Designing a nanobody against a molybdopterin synthase sulfur carrier subunit

The starting design is a nanobody (VHH) of 113 residues that lies against an edge strand and a neighbouring helix of its target, the molybdopterin synthase sulfur carrier subunit from the TACK group of archaea. All structures and outcomes here are computed predictions, and none comes from an assay.

Target sequence: MMKIKVKFFALIRELAGTKEIEIECREGMKISDLLRELTNTLPDKFREYVFEGSEVSKSLIILVNGKGISEMKGLETELKDSDEIALLPPVSGG

Starting design: DVQLVESGGGLVQPGGSLRLSCAASESLTDDSPIAWYRQGPGEQRELVAVIINPDMRIYADSVKGRFTISRDNAKNMVYLLMSNLRPEDTAVYYCNRGYNGPWGQGTQVTVSS

A model of the two together, with the target as the first chain:
């Protein structure tokens, strides 16, 4: 079992209704899996911001331990125990 | 549709413990996410904890380390074990399959010295 921390920043914090959550899960979870599960349990306005239709919004900034997922495997990036995930809106403050 | 009924609320002193129960009217599968939410006076309903399957649980920052969610599919029950309770945990607690209704009546938890 892994423990993952997810931090929500700025507008996303308001949409999620919390600044931070802790997730206990099996190894092998990917960023895409994480986002899908979060949208099922958080307010609809969170889902509407994170997804454009069935796809994750390209405007969403996702960091793993401070490093953008575009420098890794994108949405297919696998999470490790004790990882800290940050969800941020685009720099324009959207 | 599955009916979910909350119980186990009550009055407890700060630092105390309480176990809430969520009874489902039909069998639950391991893939059926069940979540606890709470709503304080004049506040919006907020997520407390989610159990999605035996291998995945989610906790709000405000309750991590103090609350534990679990389930027993054989009994069609989901539990929220609350430890080290604080006055700010005072709320009506609801269990549901997601954020959007329908909602039951909930169970009141009051933490007061």

Numbering runs sequentially along each chain, without an antibody scheme. The binder's CDR2 and the framework after it follow the target strand, with R57, Y59 and D61 making backbone hydrogen bonds to target E24, E22 and E20. Binder M56 and I58 supply hydrophobic packing, while binder D55 and K64 form salt bridges with target R26 and E20.

At the helix, binder I52 rests on target E37, and binder Y37 and V50 meet target T41. In CDR3, Y99 covers target L42 and P43, and N100 hydrogen-bonds to target D44. Each mutant is made from the working design, the best so far, and compared with it.

1. The first replacement is Y99L, in CDR3, where the tyrosine lies on target loop residues L42 and P43. The modelled interface deteriorates sharply. No reliable pose emerges. Leucine is hydrophobic but shorter and branched, and may cover this patch less well than a flat ring.

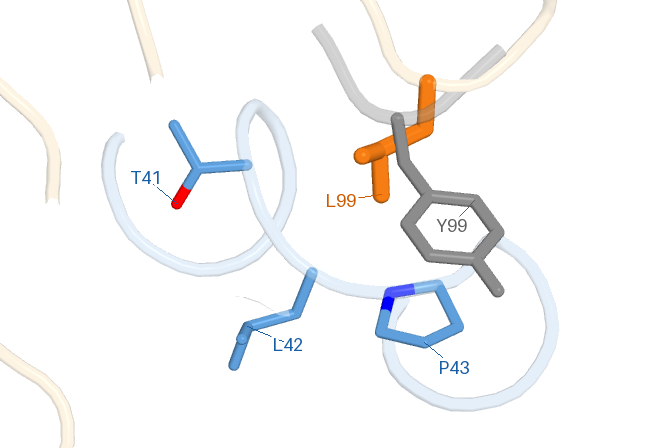
Y99L laid onto the earlier design's pose by target T41, L42 and P43, with the old side chain gray, the new one orange and target residues blue. Here and below, any dashes link polar atoms that lie close in one sampled model; a bond that most other predictions lack is treated as absent in the text.

2. M56Y changes the CDR2 methionine that nestles among target I23, C25, M29 and E37. This mutant is predicted to bind much worse, and it cannot be placed with confidence. Methionine can bend to fit between several neighbours, whereas a rigid, bulky ring probably cannot.

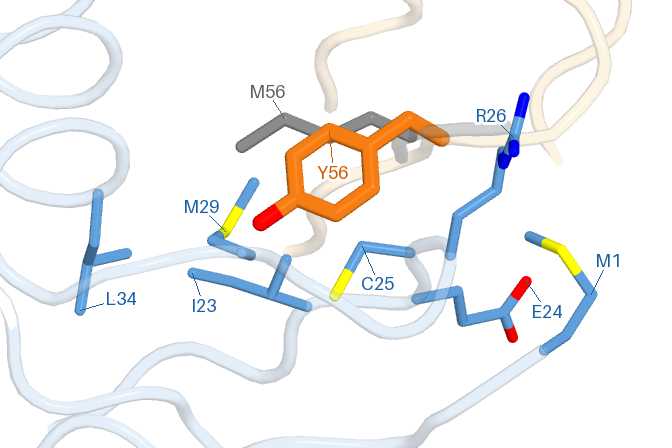
M56Y laid onto the earlier design's pose, near target I23, C25 and M29.

3. In Y59V, the CDR2 residue replaced is one whose backbone pairs with target E22. A far weaker binder is expected, with no dependable pose. Valine can make the same backbone bond and generally suits strands, so the ring probably contributes something more, perhaps support for this stretch of the binder.

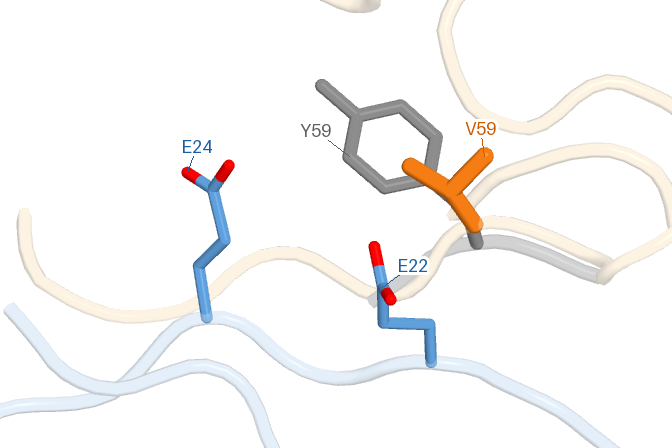
Y59V beside target E22 and E24.

4. Y99R puts a long, positive side chain in place of the ring over target L42 and P43. Predicted binding is about the same, and tyrosine stays. The arginine lies along target T41, L42 and D44 and forms a salt bridge with D44, but it gives up P43 and approaches the target's positive R47. These gains and costs plausibly cancel.

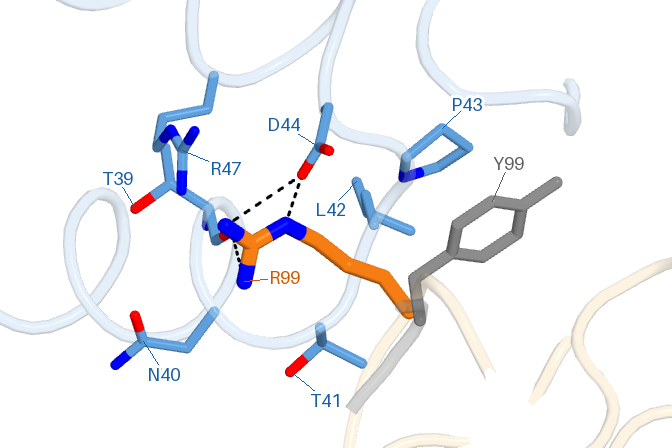
Y99R with target T41, L42, P43, D44 and R47.

5. R57Y alters the CDR2 residue that bonds, backbone to backbone, with target E24. The mutant is predicted to bind far worse. Its pose is uncertain, and the original contact does not explain the loss. A bulky ring may sit poorly beside this acidic strand.

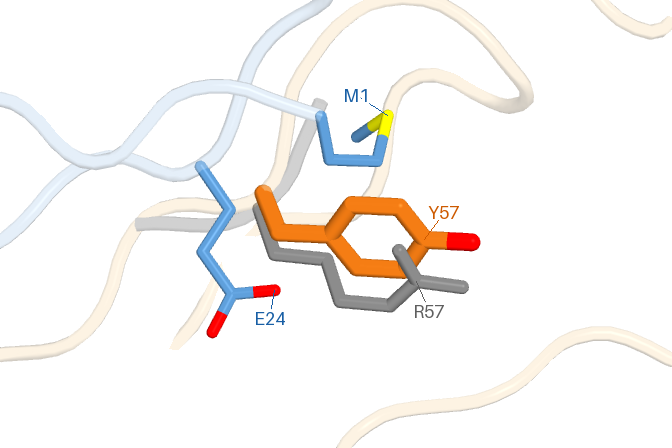
R57Y near target M1 and E24.

6. I52N/Y99W combines two replacements: I52 in CDR2 leans on target E37, and Y99 covers target L42 and P43. The modelled interface improves greatly, and this becomes the working design. Binder N52 still packs against E37 and adds a hydrogen bond to it, while W99 keeps both loop contacts. An amide suits a carboxylate neighbour, and tryptophan offers a broader surface, but the gain cannot be assigned to either alone.

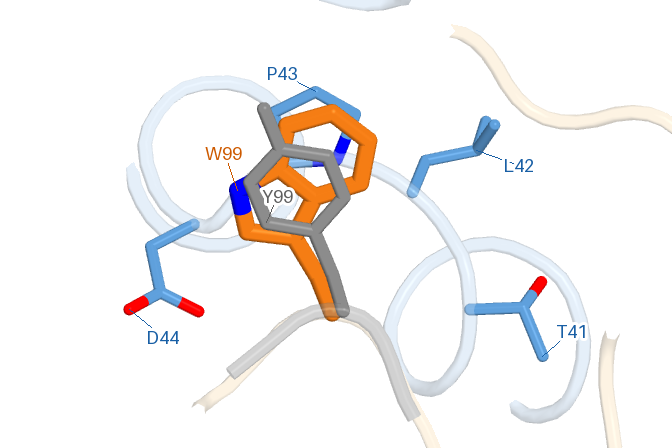
Y99W with target T41, L42, P43 and D44.

7. R57H/I58Q changes adjacent CDR2 residues, the first paired with the backbone of target E24 and the second resting on target I21 and I23. The result is expected to be a much weaker binder. Yet H57 keeps the backbone bond and adds another hydrogen bond to E24, and Q58 still reaches both isoleucines. Placing a polar amide on a hydrophobic patch may be costly, though the two effects are not separated.

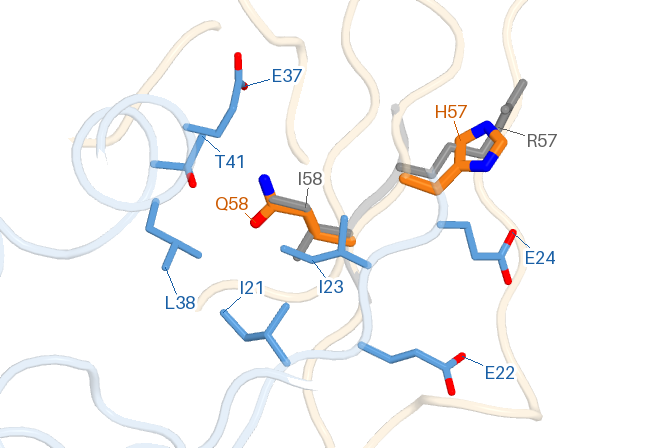
R57H/I58Q along target I21, E22, I23 and E24.

8. G98L/W99F acts on CDR3, where G98 only grazes target N40 and W99 lies on target L42 and P43. The modelled interface deteriorates severely, leaving no trustworthy pose. Leucine could crowd the helix or restrict a loop shape that glycine permits, and phenylalanine offers less surface than tryptophan. Either or both may be responsible.

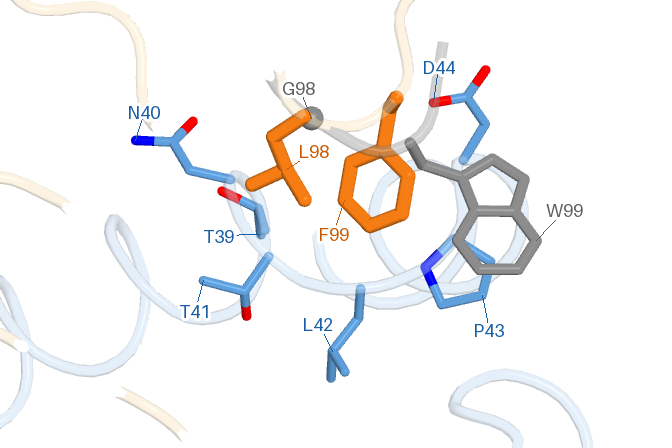
G98L/W99F near target N40, L42 and P43.

9. P33F replaces a CDR1 proline that makes only glancing contact with target N40. The mutant is predicted to bind worse, even though the phenylalanine now packs against target N40 and T41. This part of the helix is polar, and a nonpolar ring may cover its groups without offering them hydrogen bonds.

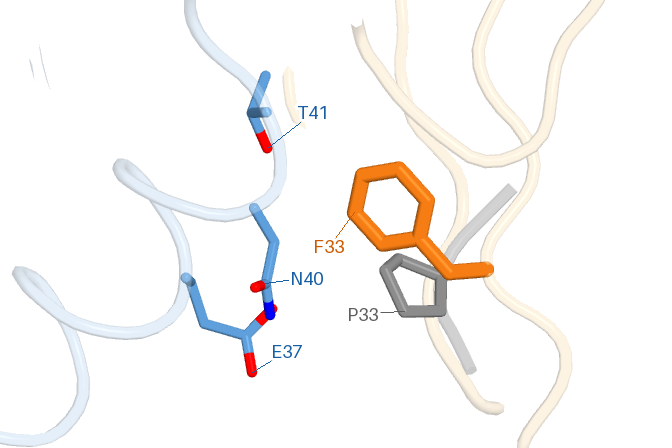
P33F facing target E37, N40 and T41.

10. P33T/R57N changes that same proline at the fringe of target N40, together with the arginine paired with target E24. Expected binding is essentially unchanged, so neither replacement is kept. Binder T33 hydrogen-bonds to target E37, and N57 preserves the backbone pairing. Arginine is thus dispensable in this combination, although a gain at one site could mask a loss at the other.

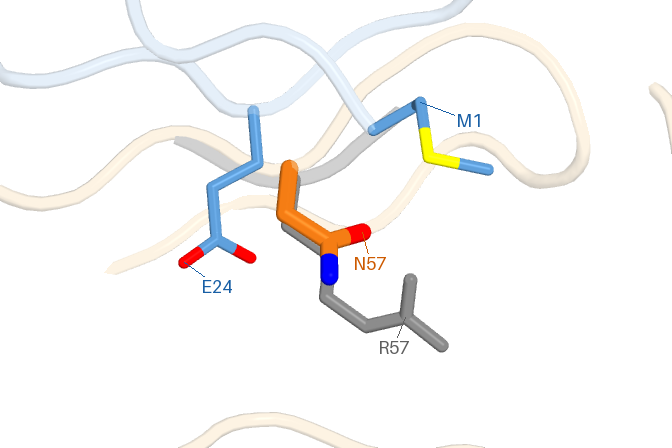
R57N near target M1 and E24.

11. I58W enlarges the CDR2 side chain that sits on target I21 and I23. A much weaker binder is predicted, and no convincing pose is found. The space between the target's strand and helix probably accommodates isoleucine but not a double ring.

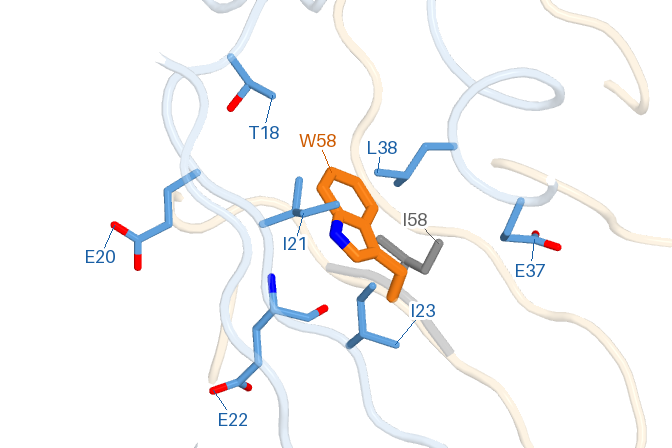
I58W laid onto the earlier design's pose, near target I21, I23, E37 and L38.

12. N52Y exchanges the asparagine that packs against and hydrogen-bonds to target E37. The modelled interface deteriorates markedly, and the binder's position becomes uncertain. Tyrosine can also donate a hydrogen bond, so the likelier difficulty is fitting its stiff ring against the helix.

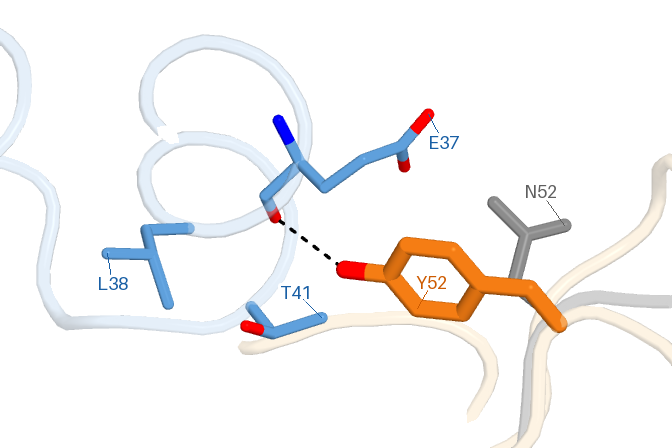
N52Y with target E37, L38 and T41.

13. Y59F removes just the hydroxyl from the residue paired with the backbone of target E22. This mutant is predicted to bind better and takes over as the working design. Binder F59 keeps the backbone bond and now packs against target E24. Taken with Y59V, this suggests that the ring is useful, and that it may settle against the strand more easily without the hydroxyl.

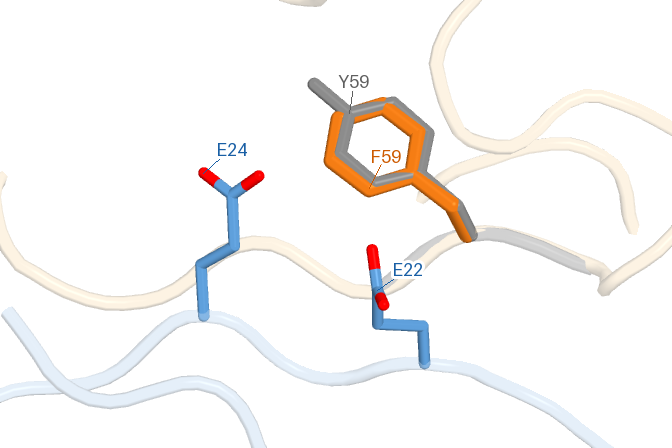
Y59F beside target E22 and E24.

14. I58T puts a smaller, partly polar residue in place of the isoleucine on target I21 and I23. It is expected to be a weaker binder. Threonine touches both residues, but presumably buries less hydrophobic surface. Together with the glutamine and tryptophan mutants, this points to a site that prefers a medium-sized nonpolar side chain.

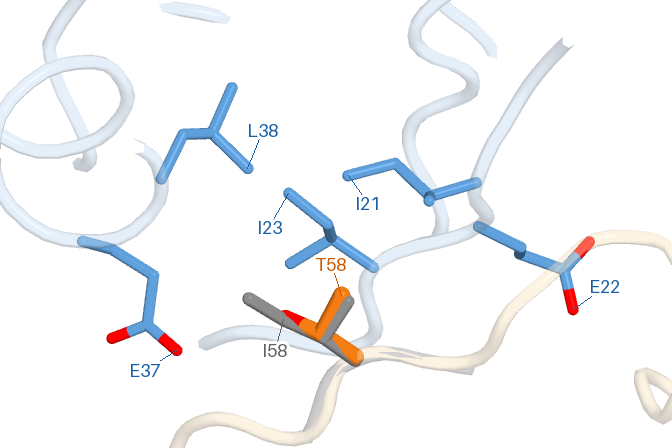
I58T against target I21 and I23.

15. D55N/F59D changes two CDR2 residues. D55 touches target M1 and forms a salt bridge with target R26, while F59 pairs with target E22 and rests on E24. The modelled interface deteriorates substantially. N55 retains only M1, and D59 keeps its backbone bond but loses the packing and brings negative charge near E22. New salt bridges, from binder R57 to target E24 and binder D61 to target K19, do not compensate. Both the lost R26 bridge and the added repulsion are plausible causes.

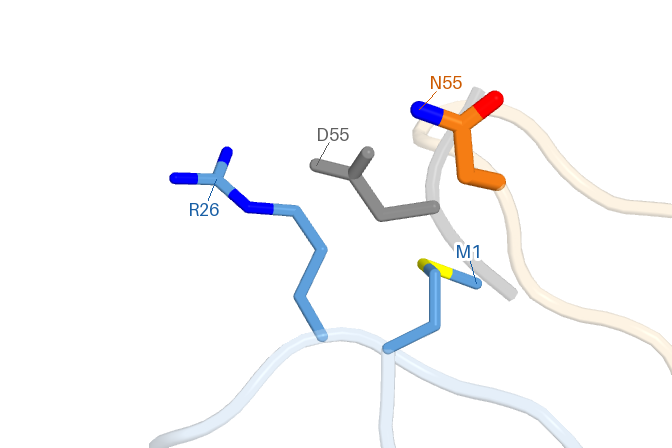
D55N with target M1 and R26.

16. P33R returns to the CDR1 proline, which in the working design just brushes target E37 and N40. The modelled interface improves, and the replacement is carried forward. The arginine forms a salt bridge with E37 and packs on N40, although binder M56 loses contact with target I23. A long, positive side chain appears to suit this polar, acidic surface better than the phenylalanine did.

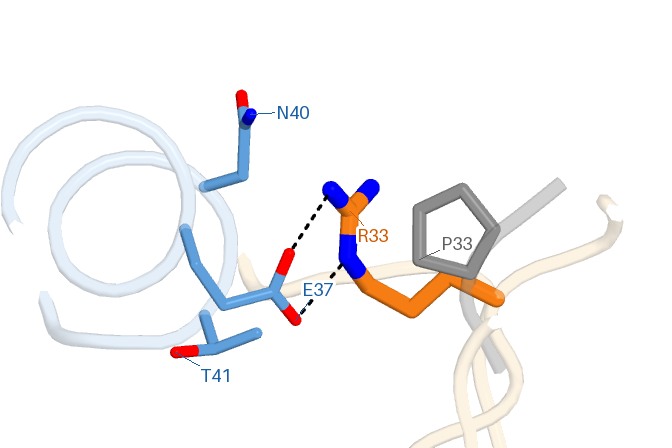
P33R facing target E37, N40 and T41.

17. N52K places a positive charge where the asparagine hydrogen-bonds to target E37. The mutant is predicted to bind about equally well, and asparagine is retained. Lysine makes a salt bridge with E37, while binder M56 slips away from target M29. With binder R33 already paired to that glutamate, a second charge may add little.

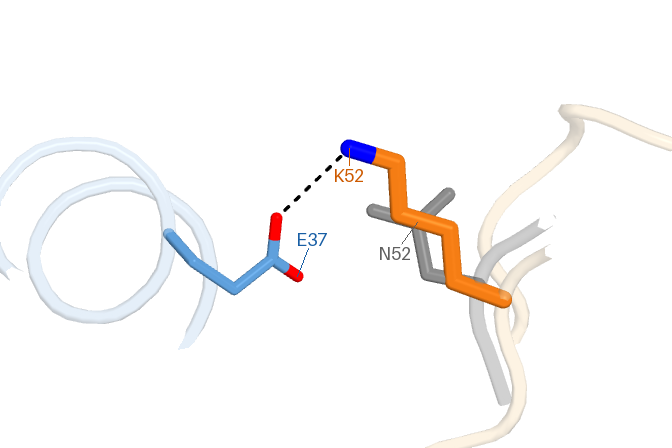
N52K beside target E37.

18. W99V shrinks the CDR3 residue that covers target L42 and P43 and now also makes a backbone bond with target N40. A weaker binder is expected. Valine touches target T41, L42 and P43, but the backbone bond is gone. Nearby, binder R33 gains a hydrogen bond to T41, binder L47 shifts from L42 to T41, and binder V50 loses T41. The small side chain probably covers too little of the loop to hold the previous arrangement.

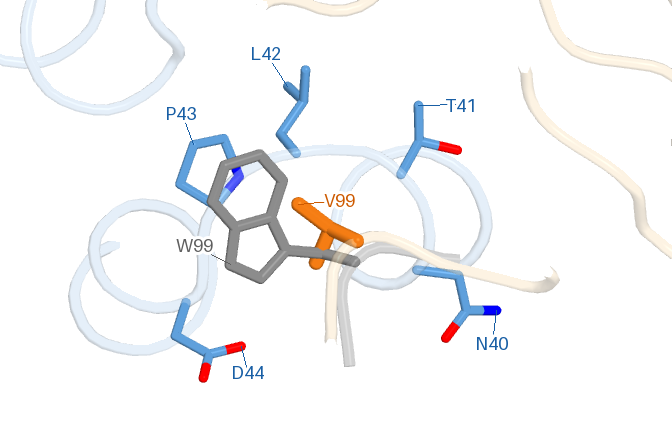
W99V with target N40, T41, L42 and P43.

The best design overall is mutant 16, which carries P33R/I52N/Y59F/Y99W. It is predicted to bind far better than the starting design, and its interface is modelled with confidence.

Final design: DVQLVESGGGLVQPGGSLRLSCAASESLTDDSRIAWYRQGPGEQRELVAVINNPDMRIFADSVKGRFTISRDNAKNMVYLLMSNLRPEDTAVYYCNRGWNGPWGQGTQVTVSS

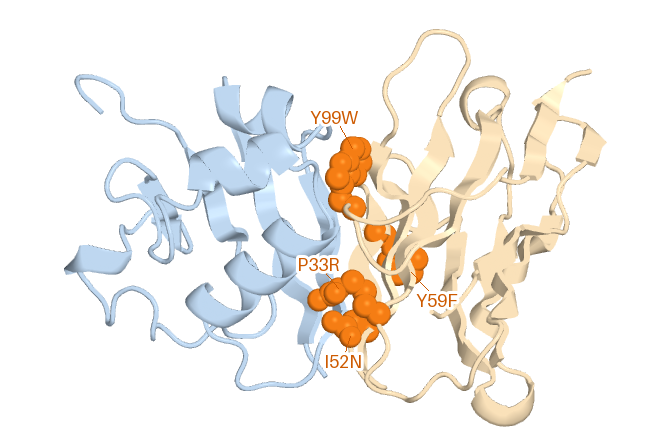
The final complex, with the target pale blue, the binder pale orange and the side chains that differ from the start as orange spheres.

What the predictions favor for this target begins with backbone pairing along its strand, from binder positions 57, 59 and 61 to target E24, E22 and E20. Side chains still matter there, with phenylalanine the best tried at 59 and arginine retained at 57. Flexible M56 and medium-sized I58 provide the hydrophobic packing, the latter on target I21 and I23. Binder D55 and K64 flank this stretch with salt bridges, to target R26 and to target E20 and E22, though neither was changed alone.

At the helix, the predictions favor hydrogen-bond donors and positive charge facing target E37: arginine at binder position 33, and asparagine or lysine at 52. Over target L42 and P43, they favor a large side chain at binder position 99. Tryptophan is the one retained, and arginine matches tyrosine while reaching target D44.

The choices to avoid are aromatic rings at binder positions 33, 52, 56, 57 and 58, polar residues at 58, valine at 59, and leucine or valine at 99. Negative charge beside the acidic strand and bulk at 98 are also suspect, though each was tried only with another replacement. Added contacts help the modelled interface most reliably when the side chain's size and polarity match the surface it meets.